Biochemist: The target is a carrier domain-containing protein from Hyphomicrobiales, and the starting design is an 81-residue minibinder.

Target: METFELLKSTIVEISDVDPSEIAPDSKLVDMNLVSLDYVSIQVAVKRKYGIQIDLGELEKQNLVTINDFANYISTLRQ

Starting design: SKKKRRLTFLREFEKAYGMGAILEHAEEFPEPVEELKKILGEEALKSVPGIAKVLKGFSDEQVERANKAMIEFTQKFLLSQ

Structure prediction before any mutation:
Amino acid sequence: METFELLKSTIVEISDVDPSEIAPDSKLVDMNLVSLDYVSIQVAVKRKYGIQIDLGELEKQNLVTINDFANYISTLRQ
Amino acid sequence: SKKKRRLTFLREFEKAYGMGAILEHAEEFPEPVEELKKILGEEALKSVPGIAKVLKGFSDEQVERANKAMIEFTQKFLLSQ
Repeated sequence: METFELLKSTIVEISDVDPSEIAPDSKLVDMNLVSLDYVSIQVAVKRKYGIQIDLGELEKQNLVTINDFANYISTLRQ
Repeated sequence: SKKKRRLTFLREFEKAYGMGAILEHAEEFPEPVEELKKILGEEALKSVPGIAKVLKGFSDEQVERANKAMIEFTQKFLLSQ
């Protein structure tokens, strides 16, 4: 999926996780993302889709997997 | 890694807005921009290589101070867009 691939490519650039180990059901907590990483994703999503992720609202979503994050972003595009 | 993380953020910001956006918006967001100027220097803020060069010589504490200011600027800037 388009949004999943954007998240995957960003996480690969940030972390040492092997790209083959990043799947839609992979857990966000296992990606070891910090505040700066979420801002990087926020900027990338704004540039590609013209939408802004609200980080406070994102935290409230209690997203578990990368696919959950991709689906959340997709709801914001509609 | 921490270096990879910093470079990724800077490159995404540069792609989306250009590094000139920070100084161009100094009057709108004076606190984070003045903090960035104090930490990194006005000339360094004009480019990703400039910022990277200054950060290379920084302690972890100095880098974290710069990251906080950059996050603050970026959050305020994105809300204004």

How does the binder sit?

Structural biologist: Every structure and outcome here is predicted, not measured. The binder uses its first and fifth helices. From the first, K4 and R5 form salt bridges with target D16 and D37, while F9 rests against target L36 and V39. From the fifth, I71 covers that same hydrophobic pair, and Q75 and L78 meet target Q42.

Biochemist: What does the binder change N67Q do in the first round?

Structural biologist: It is predicted to improve binding. In the fifth helix, N67 only grazes target L36, whereas glutamine packs against it, probably because its extra methylene adds reach. This becomes the running best.

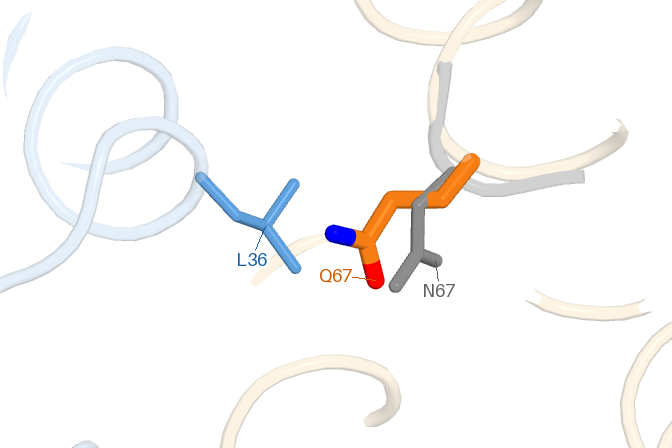
N67Q beside target L36, with the old side chain gray, the new one orange and the target blue. Here and below, any dashes link polar atoms that lie close in one sampled model; the text follows the consensus of the predictions, so the two can differ.

Biochemist: What about adding E12V and L79A?

Structural biologist: The pair scores above the running best and is kept. In the first helix, E12 sits near the like charge of target E13. Valine removes that charge and packs against target E13 and V43. In the fifth helix, A79 makes a backbone hydrogen bond to target Q52, which leucine only brushes. Relief of repulsion is plausible, but neither change is tested alone.

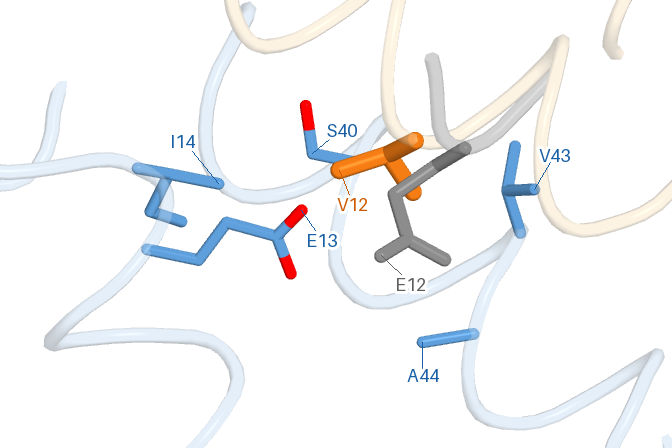
E12V with target E13, I14, S40, V43 and A44.

Biochemist: And F13L with A16N, both in the first helix?

Structural biologist: That gives a better predicted binder, and both carry forward. Leucine keeps phenylalanine's contact with target V43, while asparagine extends alanine's packing on target R47 to V43 as well. Binder R11 and K15 gain salt bridges to target E13, and binder Y17 hydrogen-bonds to the backbone of target R47, although binder K4 loses its bridge. The benefit may lie in how the whole helix settles.

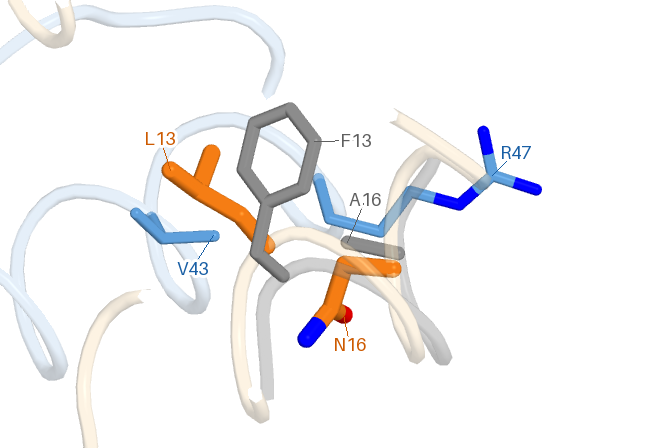
A16N and F13L with target V43 and R47.

Biochemist: How does E72A fare?

Structural biologist: It is predicted to bind far worse. Neither side chain at this fifth-helix position touches the target steadily. The bridge from binder R11 to target E13 disappears, but the contacts do not really explain so large a drop.

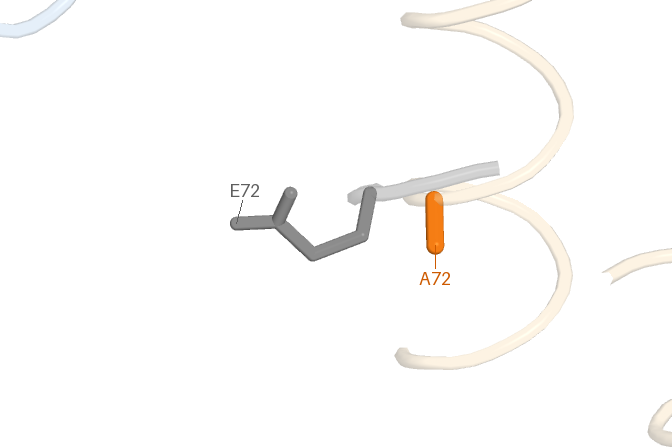
E72A, with no target residue close enough to draw.

Biochemist: What happens with A79Y?

Structural biologist: It scores far below the running best. Tyrosine keeps the backbone hydrogen bond to target Q52 and adds packing there, while binder R11 loses its bridge. The cause is unclear, but added contact evidently need not make a better design.

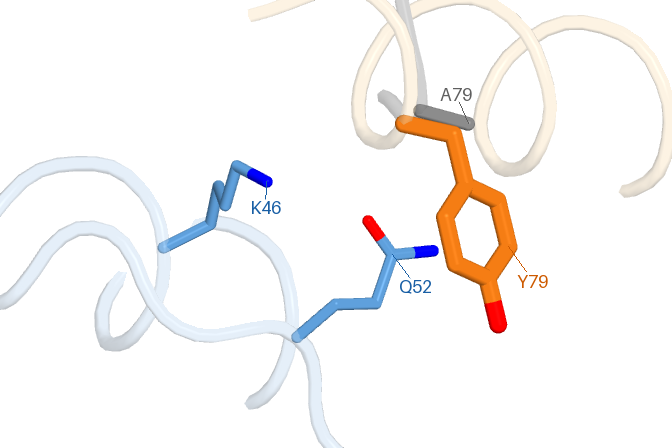
A79Y with target K46 and Q52.

Biochemist: And S1Y, at the binder's N-terminus?

Structural biologist: It is predicted to impair binding severely. Serine lightly touches target D16, and tyrosine finds no lasting partner. Binder R11 again loses its bridge, though nothing obvious accounts for the size of the effect.

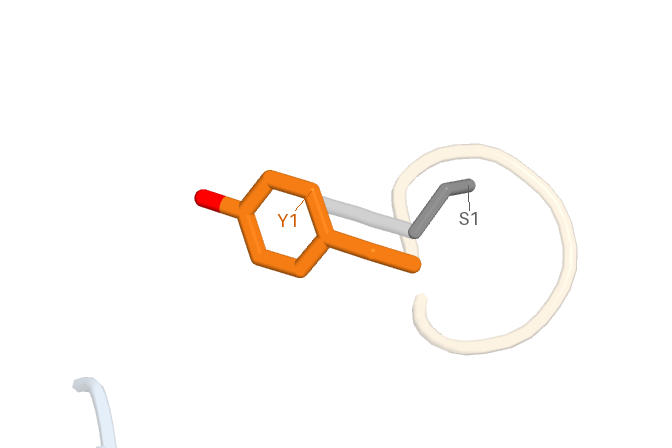
S1Y, with no target residue near enough to show.

Biochemist: What comes of N16D with T74M?

Structural biologist: A much poorer predicted binder, with no reliable placement on the target. In the running best, N16 lies against target V43 and R47, and T74 against target V39. A charge beside valine may be costly, or methionine may crowd its site, but the two effects cannot be separated.

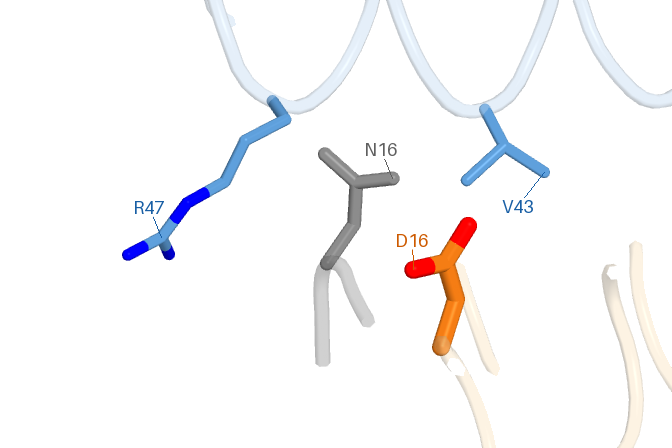
N16D laid onto the earlier design's pose, with target V43 and R47.

Biochemist: How about N16K with A79R?

Structural biologist: This pair scores far below the running best. Lysine contacts target V43, A44 and R47, and arginine retains the backbone hydrogen bond to target Q52. Extra positive charge near target K46 and R47 could be unfavorable despite those contacts.

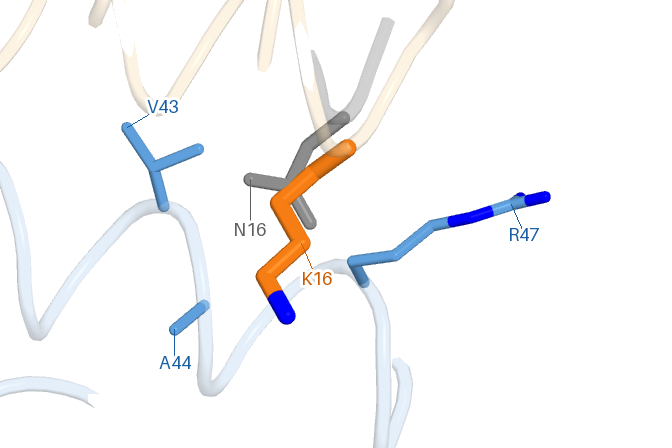
N16K with target V43, A44 and R47.

Biochemist: What does Q81E do at the binder's C-terminus?

Structural biologist: The variant is predicted to bind much worse. Glutamine only skims target K46, and although glutamate might seem a natural partner for lysine, no dependable pose emerges. That leaves no contacts to explain the result.

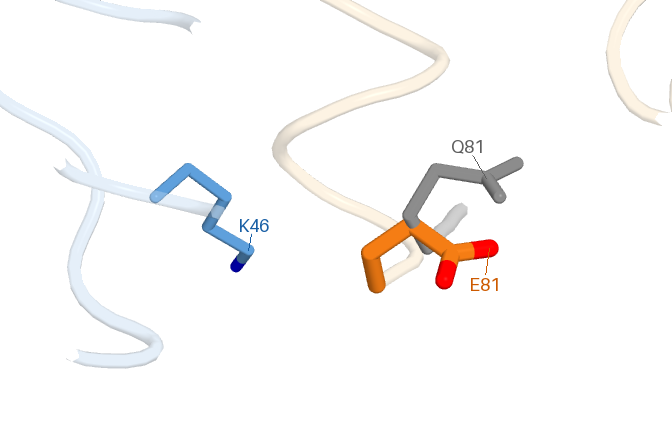
Q81E with target K46.

Biochemist: And Y17S together with Q81V?

Structural biologist: They are predicted to impair binding greatly, and the binder's placement is uncertain. Binder Y17 lies against target V43 and R47 and hydrogen-bonds to the latter's backbone. Serine is probably too short for either job, but position 81 is sensitive on its own, so either change could be responsible.

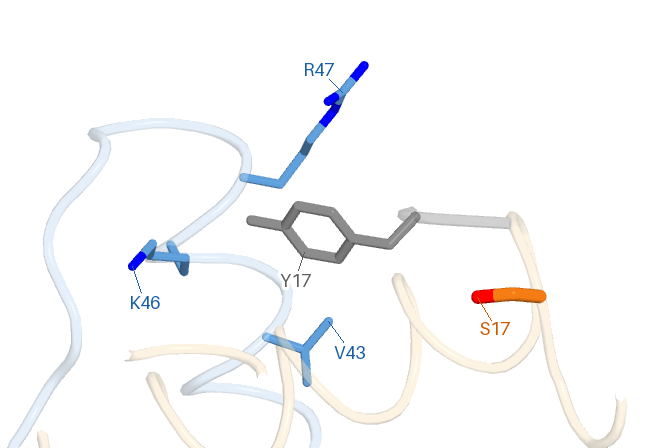
Y17S laid onto the earlier design's pose, with target V43, K46 and R47.

Biochemist: How does the round with R6F and T8R go?

Structural biologist: The variant is predicted to bind better and becomes the running best. In the first helix, T8 packs against target I14. Arginine keeps that contact, reaches target S15 and forms a salt bridge with target D16, which suits a long chain with a positive tip. Binder position 6 hardly touches target L36 before or after. The contacts point to T8R, though it is not isolated. Binder R11 loses its bridge here too, so that loss alone is unlikely to explain the earlier drops.

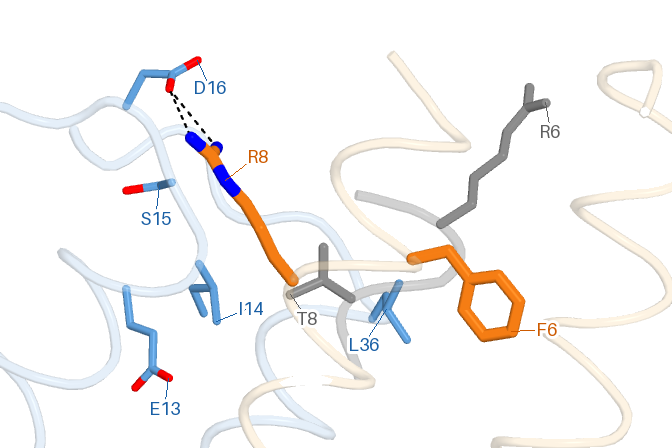
T8R and R6F with target E13, I14, S15, D16 and L36.

Biochemist: What about V12A with L78Q?

Structural biologist: That design scores far below the new running best. Binder V12 fits against target E13, S40 and V43, whereas alanine makes only glancing contact. Glutamine at binder position 78 still meets target V43 and K46 but gives up leucine's packing on Q42. Binder Y17 also loses its hydrogen bond. Reduced nonpolar packing from both helices is a likely reason.

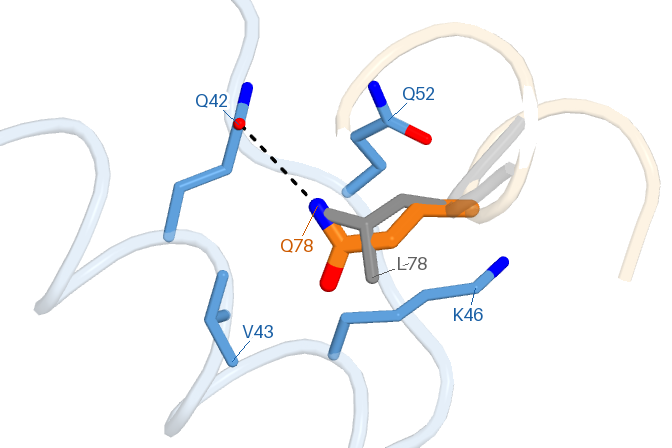
L78Q with target Q42, V43, K46 and Q52.

Biochemist: And F9R with A79S?

Structural biologist: Together they make a far poorer predicted binder. Binder F9 spans target L36, V39 and S40. Of these, arginine keeps only L36, while adding a salt bridge to target D37. Serine adds a hydrogen bond to target Q52. The new polar contacts may fail to make up for the ring's packing, though serine could share the blame.

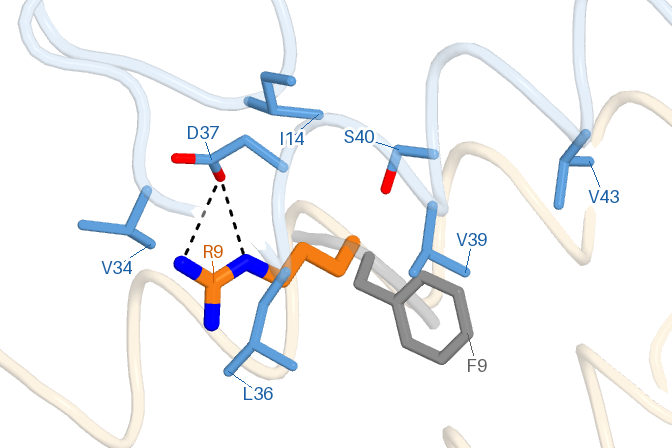
F9R with target I14, V34, L36, D37, V39, S40 and V43.

Biochemist: What does K15R do?

Structural biologist: It scores about level with the running best, which keeps lysine. Either residue forms a salt bridge from the first helix to target E13, suggesting that both supply the charge this spot suits.

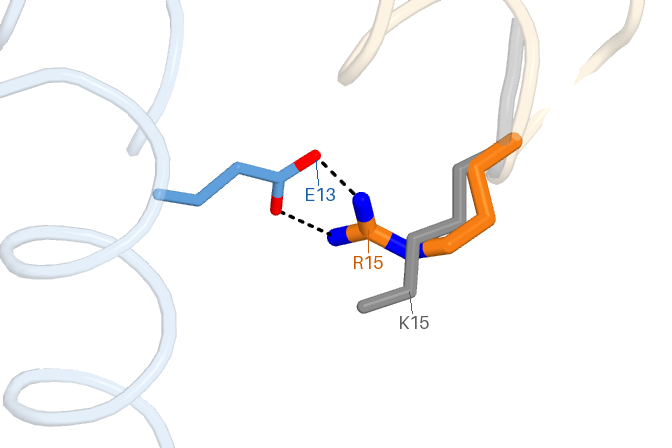
K15R with target E13.

Biochemist: And R8K?

Structural biologist: Predicted binding is essentially unchanged, and arginine stays. Lysine preserves the packing on target I14 and the bridge to target D16, so the lost contact with target S15 seems to matter little.

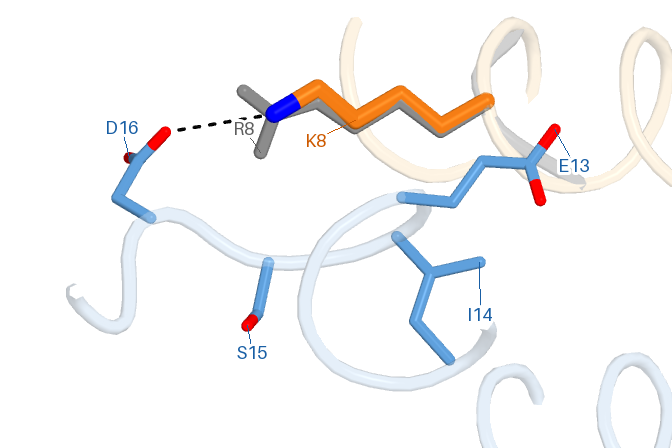
R8K with target E13, I14, S15 and D16.

Biochemist: What happens with V12A and L78D?

Structural biologist: The combination is predicted to bind far worse. Alanine again forfeits valine's packing. Aspartate gains a hydrogen bond to target Q52 but loses contact with target Q42, and binder I71 comes away from target V39. Weaker hydrophobic packing may be the cause, but since both changes at binder position 78 come with V12A, their own cost is unknown.

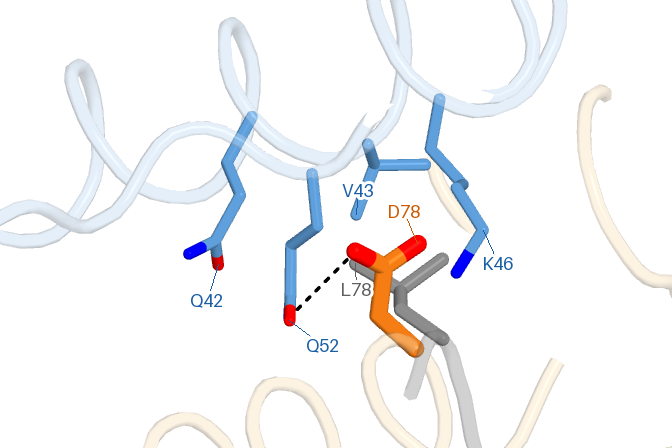
L78D with target Q42, V43, K46 and Q52.

Biochemist: Which design is best overall?

Structural biologist: The one carrying R6F, T8R, E12V, F13L, A16N, N67Q and L79A. It scores far above the start, and its interface is confidently predicted.

Best design: SKKKRFLRFLRVLEKNYGMGAILEHAEEFPEPVEELKKILGEEALKSVPGIAKVLKGFSDEQVERAQKAMIEFTQKFLASQ

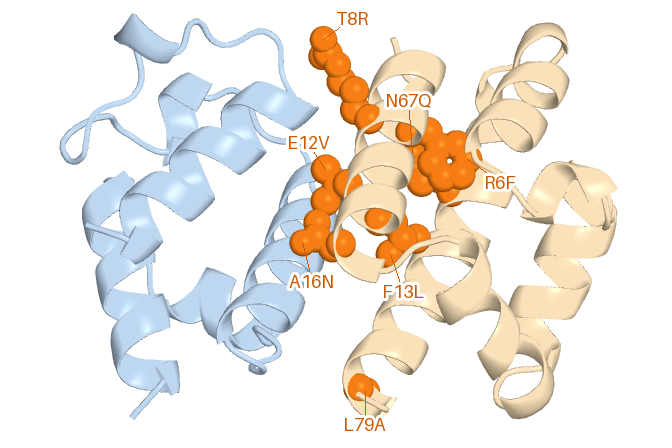
The whole final complex, with the target pale blue, the binder pale orange and side chains that differ from the start as orange spheres.

Biochemist: So what does this target want from a binder?

Structural biologist: The predictions favor an uncharged, largely hydrophobic center over target L36, V39 and V43. The binder supplies it with aromatic F9 and Y17 and aliphatic V12, L13, I71 and L78, edged by the neutral amides N16 and Q67.

On one side, they favor positive residues at binder positions 4, 5, 8 and 15, facing target E13, D16 and D37. Lysine and arginine serve about equally at 8 and 15. On the other side, binder N16 and Y17 hydrogen-bond with target R47, and binder Q75 and A79 with target Q52. Small alanine is preferred to tyrosine at binder position 79.

They disfavor designs that put an acid beside target E13, place a charge at binder position 16, or trade central packing for smaller or more polar side chains, although those lessons come from paired changes. They also favor keeping binder S1, E72 and Q81, where single changes are costly despite little direct contact with the target.